The target was the Recombination protein O, C-terminal domain protein from Veillonella.

Target sequence: MKVTQIDGSYVVESLDTNLDNIAYAAVASELIQELFASYDVDRNVFNTVVNYSKSIRQRNVRLGTIILGWQMLSLAGIMPQHEAFNTGDGIDLFWNELRIHTHMNPSLSLRNAMPTILAYQWGDAAPIELPGTVWKELERLLFSYCEQEIGKQLQSVKFLMSL

Starting minibinder sequence: MTKEEKKELKELKKLRKKLNKKFKKEIEKGNSVAEMQYLVYSAFFEVVGKKNPKAMKKYVKLLFKLLK

Structure prediction before any mutation:
């Protein structure tokens, strides 16, 4: 196992372990189930998951799962999408809601990264380049917000955290 | 392969058969959530499943809990 930690860049910690990768796949599977109804799934949601599935065969599973989680929250209509990025007031309302529900103060870097995460086009050869600390913030915020909005602890997140 | 590794692969194979049957039933009904979960599961099994059957077994068991 190769572990590389660089402050302010992407992190290759336990990404080479199959168990961590499977835990993130379980997170993706659980979020799909919790956020969407079985028989009326939007074609955009389905296409996003298809593209995620192709991407994880070739790319970083952890980071792909974080991106997928945020995009699915947006597609599920759980985030204040129309207000968040169209106006300055919408941006403040978006982050205030996330802060209140998660008890996290998002860094400036995280706030600047979110539009890129939500707009990410799967299949692009170039990865999203963010510091590892920003990826950790995105992950922590994602799990906290999902559990708050779903109203229960996610079994997959509990499994991931037990590793 | 050790005796323990053979046992884990055999147990994984049994669990996979049950899981695939459940996915097939749900997909045939038009359950798009199940279809998406199957796509994710299949991608990870192609990359990971044979390399670490113990870890894959834990994922399959979790999927059974989710699909209920």
């Amino acid at each position: 196992m190769k572990v590389t930690q660089i402050d302010g860049s992407y992190v290759v910690e336990s990404l080479d372990t199959n168990l961590d990768n499977i835990a993130y796949a379980a997170v993706a599977s659980e979020l799909i189930q919790e956020l969407f109804a079985s028989y009326d799934v939007d074609r955009n949601v389905f296409n996003t998951v298809v593209n995620y599935s192709k991407s994880i065969r070739q790319r970083n599973v952890r980071l792909g799962t974080i991106i997928l989680g945020w995009q699915m929250l947006s597609l599920a209509g759980i985030m204040p999408q129309h207000e968040a990025f169209n106006t300055g007031d919408g941006i403040d309302l978006f982050w205030n809601e996330l802060r209140i529900h998660t008890h996290m103060n998002p860094s400036l870097s995280l706030r600047n990264a979110m539009p890129t995460i939500l707009a990410y086009q799967w299949g692009d050869a170039a990865p999203i380049e963010l510091p590892g600390t920003v990826w950790k913030e995105l992950e922590r915020l994602l799990f906290s917000y999902c559990e708050q909005e779903i109203g229960k602890q996610l079994q997959s997140v509990k499994f991931l955290m037990s590793l | 392969m050790t005796k323990e590794e053979k046992k884990e692969l055999k147990e994984l194979k049994k669990l996979r058969k049950k899981l695939n049957k459940k996915f097939k039933k749900e997909i045939e009904k038009g359950n798009s959530v199940a279809e998406m979960q199957y796509l994710v599961y299949s991608a990870f099994f192609e990359v990971v499943g044979k390399k670490n059957p113990k870890a894959m077994k834990k994922y399959v068991k979790l999927l059974f809990k989710l699909l209920k």

Binding was never measured, and all structures and outcomes described here are computed predictions.

## Mutant 1: Tyr59Met

Tyr59, in the binder's third helix, lay against target Ile22, Ala25 and Ala26 and hydrogen-bonded to Ser29. With methionine there, predicted binding was unchanged from the baseline (the best design so far, here the starting sequence). Met59 reached only target Ile22 and Ala25, while binder Gln37 gained a hydrogen bond to target Ser29, which may have compensated.

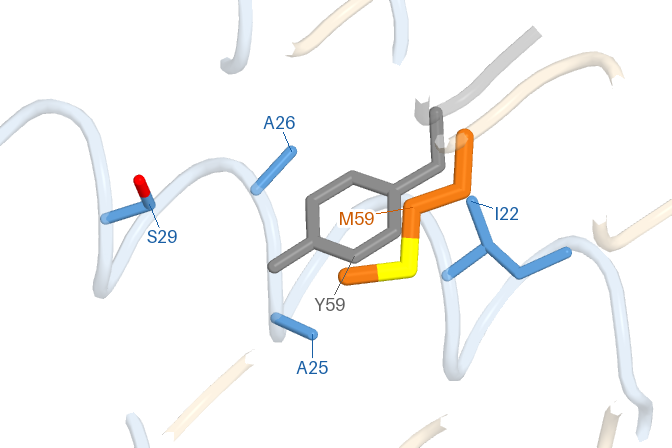
Tyr59Met beside target Ile22, Ala25, Ala26 and Ser29, with the old side chain gray, the new one orange and target residues blue. Dashes in these pictures mark polar contacts in a single prediction; only those that persist from model to model count as bonds in the text.

## Mutant 2: Tyr59Arg and Lys65Arg

The same tyrosine was replaced along with Lys65, which grazed target Gln155. This mutant was predicted to bind worse. Arg59 met target Ile22 and Phe159 but left Ala25, Ala26 and Ser29, and Arg65 made no lasting contact. A charged group probably suited the alanine-lined patch poorly, although the substitutions were not separated.

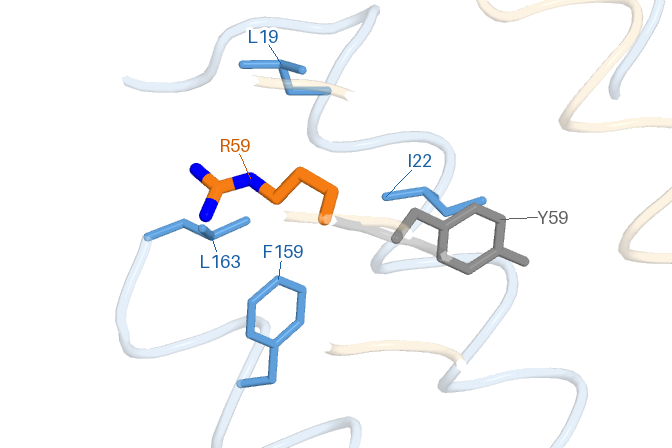
Tyr59Arg near target Leu19, Ile22, Phe159 and Leu163, with the old binder superimposed on the new pose.

## Mutant 3: Leu63Tyr and Lys65Ser

Both positions lay in the third helix, where Leu63 brushed target Ser29 and Lys65 brushed target Gln155. The pair came out level with the baseline in the prediction. Tyr63 rested against target Ser29 and hydrogen-bonded to it, while Ser65 did not engage the target. The added hydrogen bond brought no evident net benefit.

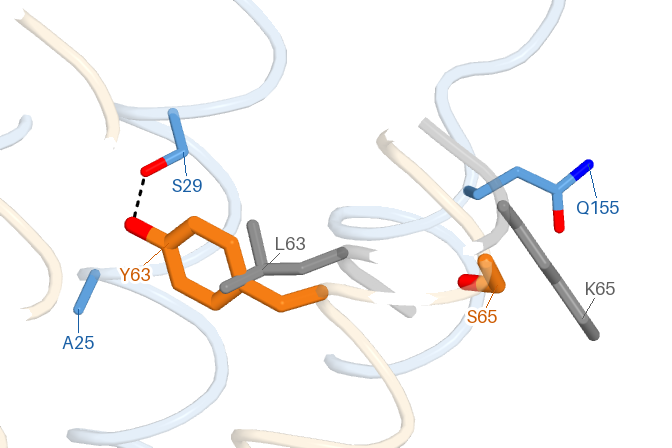
Leu63Tyr and Lys65Ser with target Ala25, Ser29 and Gln155.

## Mutant 4: Val48Leu and Lys51Ala

Near the end of the second helix, Val48 contacted target Asn18 and Ile22, whereas Lys51 had no regular partner. Predicted affinity stayed about the same. Leu48 only skimmed target Asn18, Asn21 and Ile22, and Ala51 remained unengaged. The longer side chain apparently found no pocket to fill.

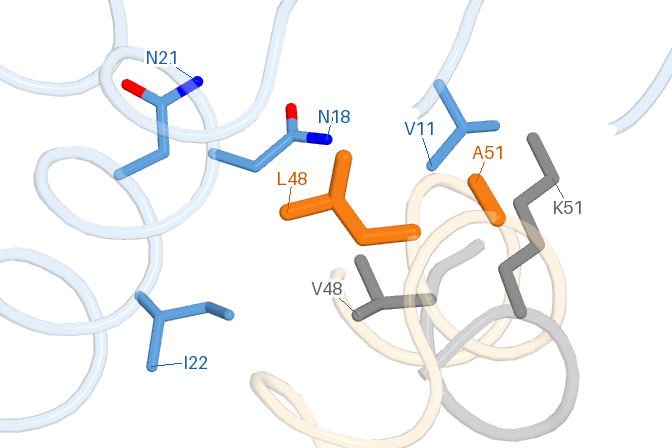
Val48Leu and Lys51Ala with target Val11, Asn18, Asn21 and Ile22.

## Mutant 5: Glu35Lys

Glu35, early in the second helix, leaned on target Phe46. Reversing its charge left predicted binding unchanged. Lys35 kept the contact, which suggests that the aromatic ring was meeting the aliphatic stem common to both side chains.

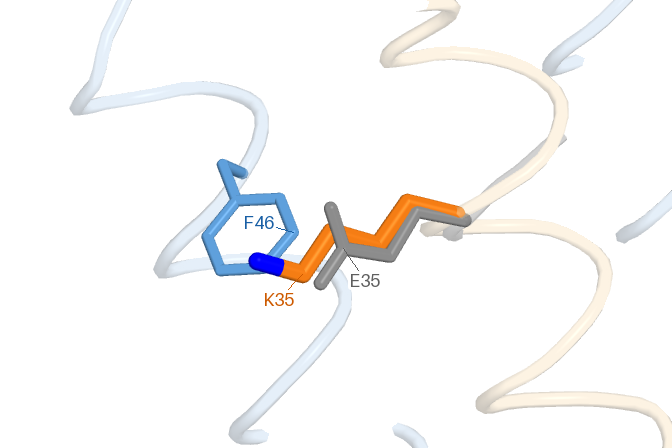
Glu35Lys next to target Phe46.

## Mutant 6: Phe64Met

Phe64, in the third helix, had no consistent contact with the target. Its replacement was predicted to improve binding, and the mutant became the baseline. Met64 also stayed clear of the target, so the contacts did not explain the gain. An effect on how the binder's own helices fit together is possible.

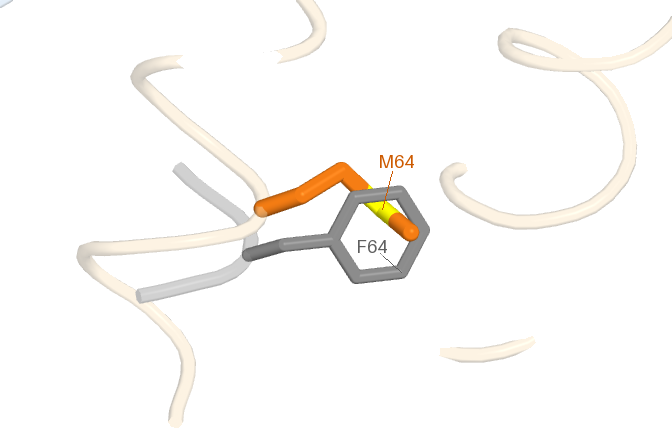
Phe64Met, with no target residue near enough to be drawn.

## Mutant 7: Lys65Arg and Leu67Lys

Near the binder's C-terminus, Lys65 and Leu67 made glancing contacts with target Gln155 and Gln33, respectively. The substitutions had no appreciable effect on predicted affinity. Both new residues kept those light contacts, as might be expected at the interface rim. This tolerance of Arg65 pointed to Arg59 as the likelier liability in mutant 2.

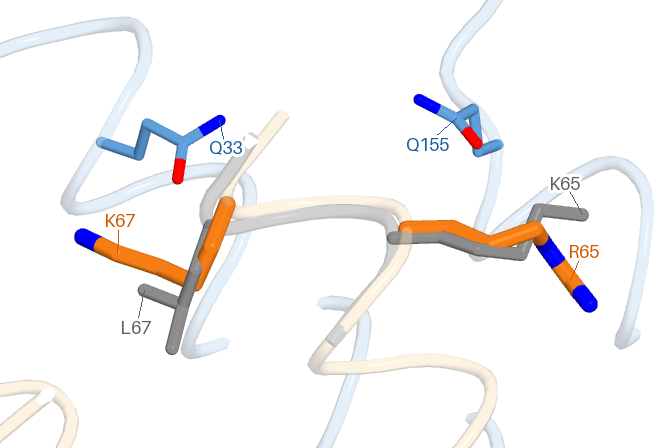
Leu67Lys and Lys65Arg with target Gln33 and Gln155.

## Mutant 8: Glu46Gln and Asn52Ser

Glu46, in the second helix, formed a salt bridge with target Arg57, while Asn52, in the following loop, had no stable partner. The mutant was predicted to bind about as well as the baseline. Gln46 hydrogen-bonded to target Arg57, and Ser52 lightly met target Asn18. A neutral partner of the same length seemed sufficient for the arginine.

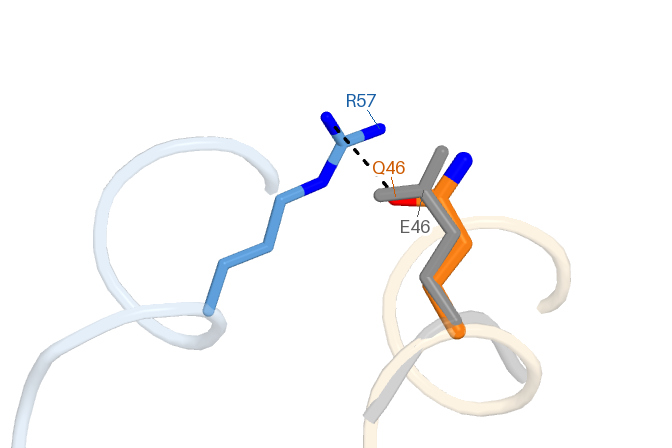
Glu46Gln facing target Arg57.

## Mutant 9: Glu28Lys and Glu35Leu

Glu28, in the first helix, did not engage the target, and Glu35 lay against target Phe46. Predicted affinity fell sharply. Lys28 remained unengaged and Leu35 still met target Phe46, so the contacts offered no explanation. Removing two acidic residues from a lysine-rich binder may have disturbed it, but neither substitution could be singled out.

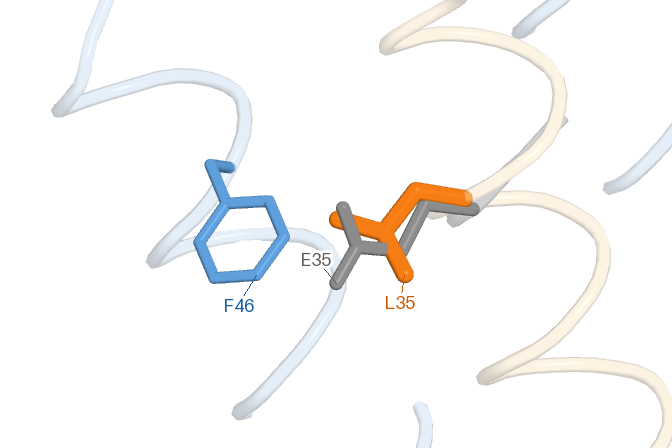
Glu35Leu next to target Phe46.

## Mutant 10: Gln37Arg

Gln37, in the second helix, sat against target Ser29 and hydrogen-bonded to its backbone and to target Gln33. Arginine was predicted to impair binding. Arg37 nevertheless kept those bonds, added another to target Ser29, and pressed against target Ile32 and Gln33. Enclosing a large, charged group among neutral residues may have cost more than the extra contacts returned.

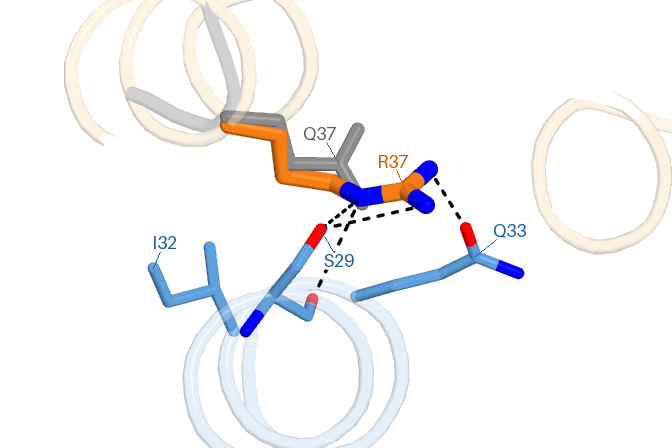
Gln37Arg among target Ser29, Ile32 and Gln33.

## Mutant 11: Met36Phe

Met36, in the second helix, occupied a hydrophobic pocket formed by target Ile32, Val41, Val45, Phe46 and Val49. With phenylalanine there, the mutant came out far behind in the prediction. Phe36 lost target Val41, and neighboring binder Glu35 lost target Phe46. The rigid ring probably could not follow the pocket's shape as flexible methionine did.

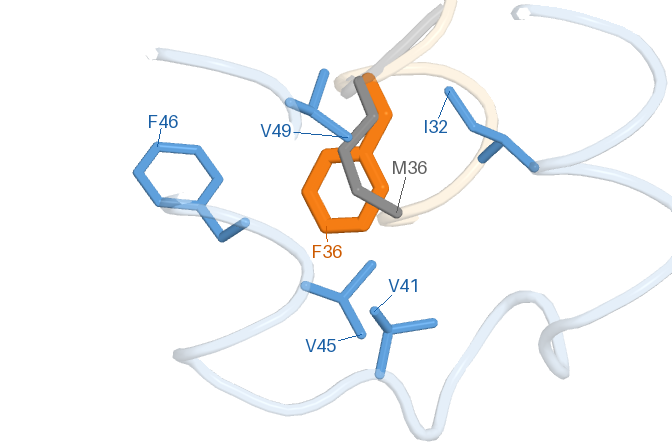
Met36Phe with target Ile32, Val41, Val45, Phe46 and Val49.

## Mutant 12: Ser32Val and Leu62Phe

Ser32, at the start of the second helix, touched target Val41 and shared a backbone hydrogen bond with target Ser38. Leu62, in the third helix, contacted target Ala26 and Phe159. Predicted binding was improved, and both substitutions were carried forward.

Val32 kept the serine's contacts and added target Phe46, while binder Asn31 gained a hydrogen bond to target Ser38. Phe62 held on to target Ala26 and exchanged Phe159 for Glu30, Gln155 and Ser156. Broader nonpolar coverage at either site could account for the gain.

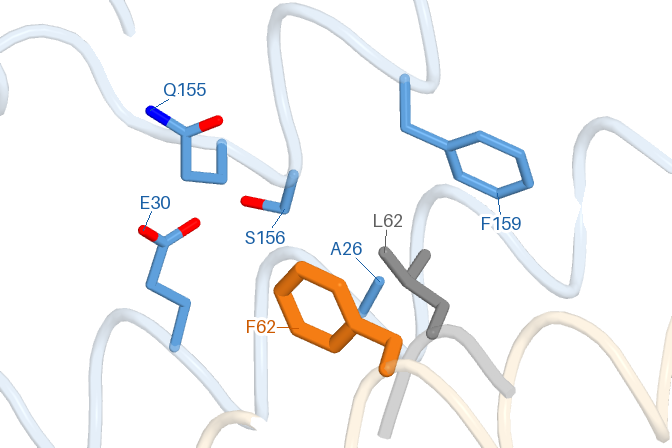
Leu62Phe with target Ala26, Glu30, Gln155, Ser156 and Phe159.

## Mutant 13: Glu26Arg

Glu26, in the first helix, had only marginal contact with target Tyr39. Predicted affinity held steady after the charge reversal. Arg26 had no persistent target partner, suggesting that the original contact contributed little.

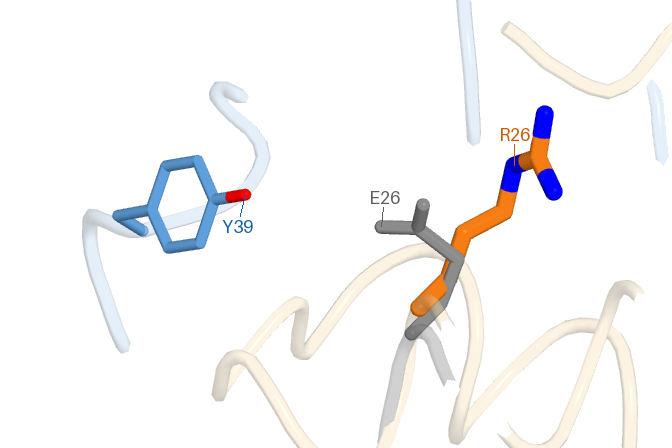
Glu26Arg near target Tyr39.

## Mutant 14: Phe44His

Phe44, in the second helix, nestled among target Asn21, Ala25, Tyr52, Ile56 and Val61. Histidine came out even with it in the prediction and was not retained. His44 kept most of the packing and hydrogen-bonded to target Asn21 and Tyr52. In this partly polar pocket, the new bonds plausibly offset the ring's lower hydrophobicity.

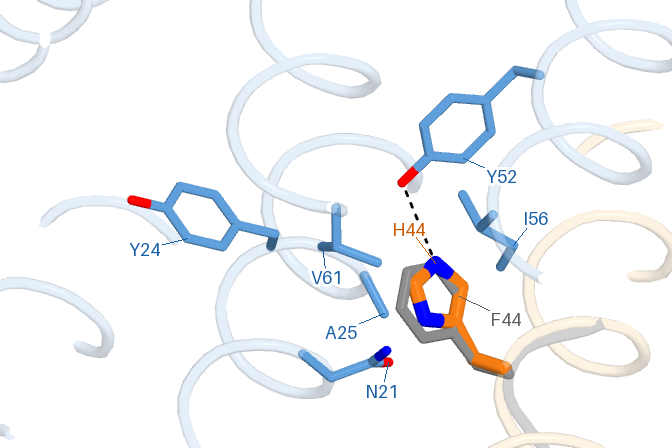
Phe44His surrounded by target Asn21, Tyr24, Ala25, Tyr52, Ile56 and Val61.

## Mutant 15: Glu26Pro and Glu46Asp

Glu26 brushed target Tyr39, and Glu46 was salt-bridged to target Arg57. Together, the substitutions were predicted to impair binding severely. Neither new residue maintained contact with the target. Aspartate was probably too short to reach the arginine, and proline may have distorted the first helix. The earlier tolerance of Gln46 and Arg26 fitted both explanations without deciding between them.

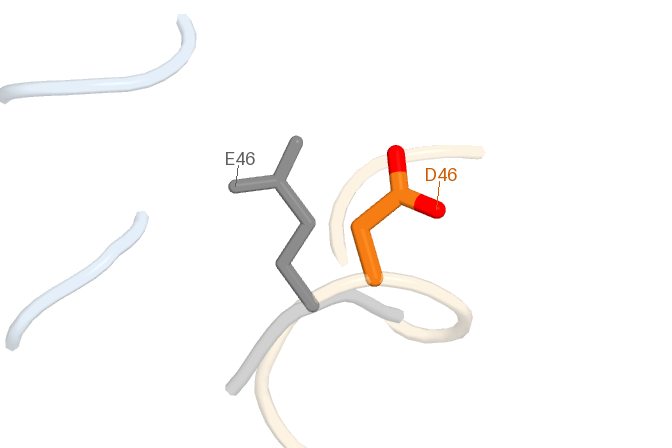
Glu46Asp, with the old binder superimposed on the new pose and no target residue near enough to be drawn.

## Mutant 16: Val48Ser

In the current baseline, Val48 contacted target Thr17 and Ile22. The serine mutant came out ahead in the prediction and became the new baseline. Ser48 met target Asn18 and Ile22, and binder Met56 also reached target Ile22. Since leucine had brought no gain in mutant 4, a small polar residue may have suited this partly polar edge and let neighboring groups approach.

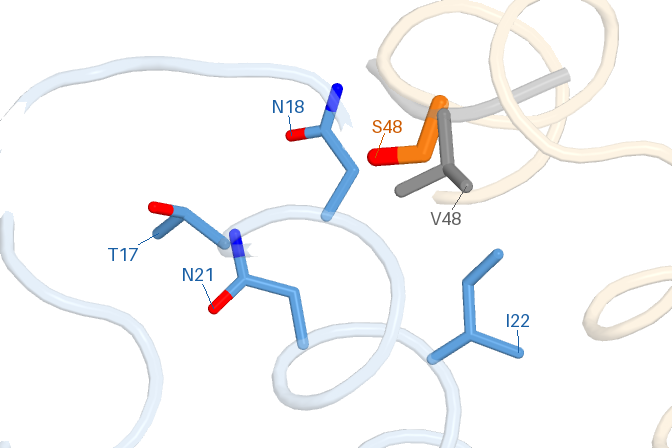
Val48Ser with target Thr17, Asn18, Asn21 and Ile22.

## Mutant 17: Lys29Arg and Leu63Phe

Lys29, in the first helix, grazed target Tyr39, and Leu63 grazed target Ser29. Predicted binding was greatly reduced. Arg29 kept its light contact and Phe63 settled against target Ser29, but binder Tyr59 lost its hydrogen bond to that serine, and binder Phe44 left target Tyr52 and Val61.

Tyrosine had been tolerated at position 63 in an earlier baseline, so bulk alone was an unlikely cause. Phenylalanine may have crowded the serine without offering a hydroxyl in return, although a role for Arg29 could not be excluded.

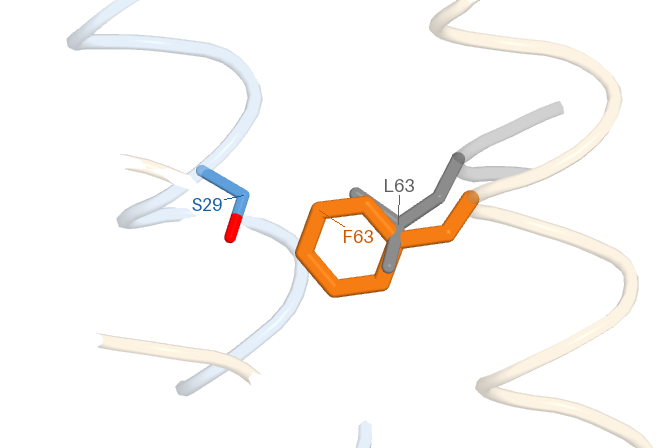
Leu63Phe against target Ser29.

## Mutant 18: Met36Trp and Lys58Asp

Met36 filled the pocket of target Ile32, Val41, Val45, Phe46 and Val49, while Lys58, in the third helix, lay against target Phe159. The mutant was predicted to bind worse. Trp36 reached target Phe36 and Asp42 but lost Val41, and binder Glu35 again lost target Phe46. Asp58 no longer engaged the target. The resemblance to mutant 11 suggested another poorly fitting ring, though the shortened side chain at position 58 may have contributed.

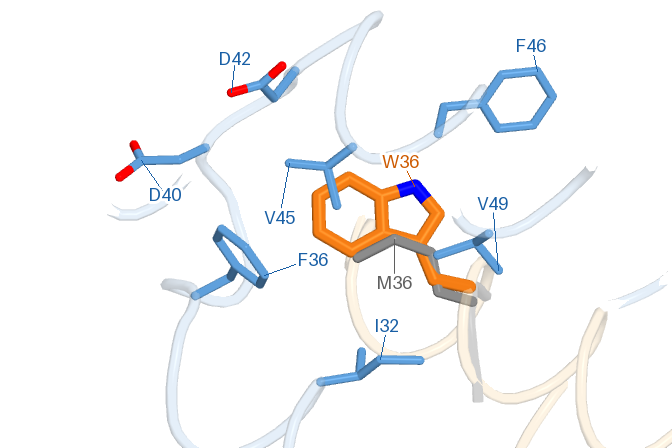
Met36Trp with target Ile32, Phe36, Asp40, Asp42, Val45, Phe46 and Val49.

## Final design

Mutant 16 was the best design overall. It carried Ser32Val, Val48Ser, Leu62Phe and Phe64Met and was predicted to bind far better than the starting design, with a confidently modelled interface.

Final sequence: MTKEEKKELKELKKLRKKLNKKFKKEIEKGNVVAEMQYLVYSAFFEVSGKKNPKAMKKYVKFLMKLLK

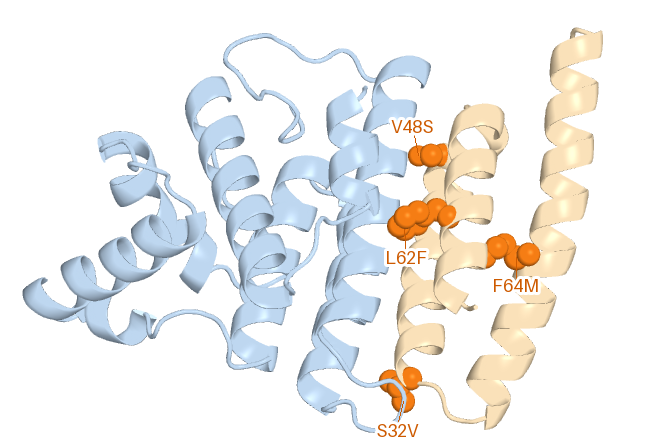
The final complex, with the target pale blue, the binder pale orange and side chains that differ from the start as orange spheres.

## What the predictions favored

The binder's second and third helices carried the interface. In the second, the predictions favored flexible Met36 in the hydrophobic pocket around target Val41 and Phe46, and neutral Gln37 against target Ser29 and Gln33. Position 44 accepted a phenylalanine or histidine ring beside target Tyr52 and Ile56. Position 46 accepted glutamate or glutamine, both long enough to reach target Arg57, and small, polar serine was preferred at position 48.

In the third helix, tyrosine or methionine at position 59 covered target Ile22 and Ala25. Phe62, over target Ala26, was favored jointly with binder Val32 beside target Val41 and Phe46. Met64 was favored despite making no steady contribution to the contacts.

The predictions argued most directly against phenylalanine at binder position 36 and arginine at 37, and against assuming that more contacts meant a better design. Binder Arg59, Trp36 with Asp58, Pro26 with Asp46, Lys28 with Leu35, and Arg29 with Phe63 were also disfavored, but only as parts of double mutants.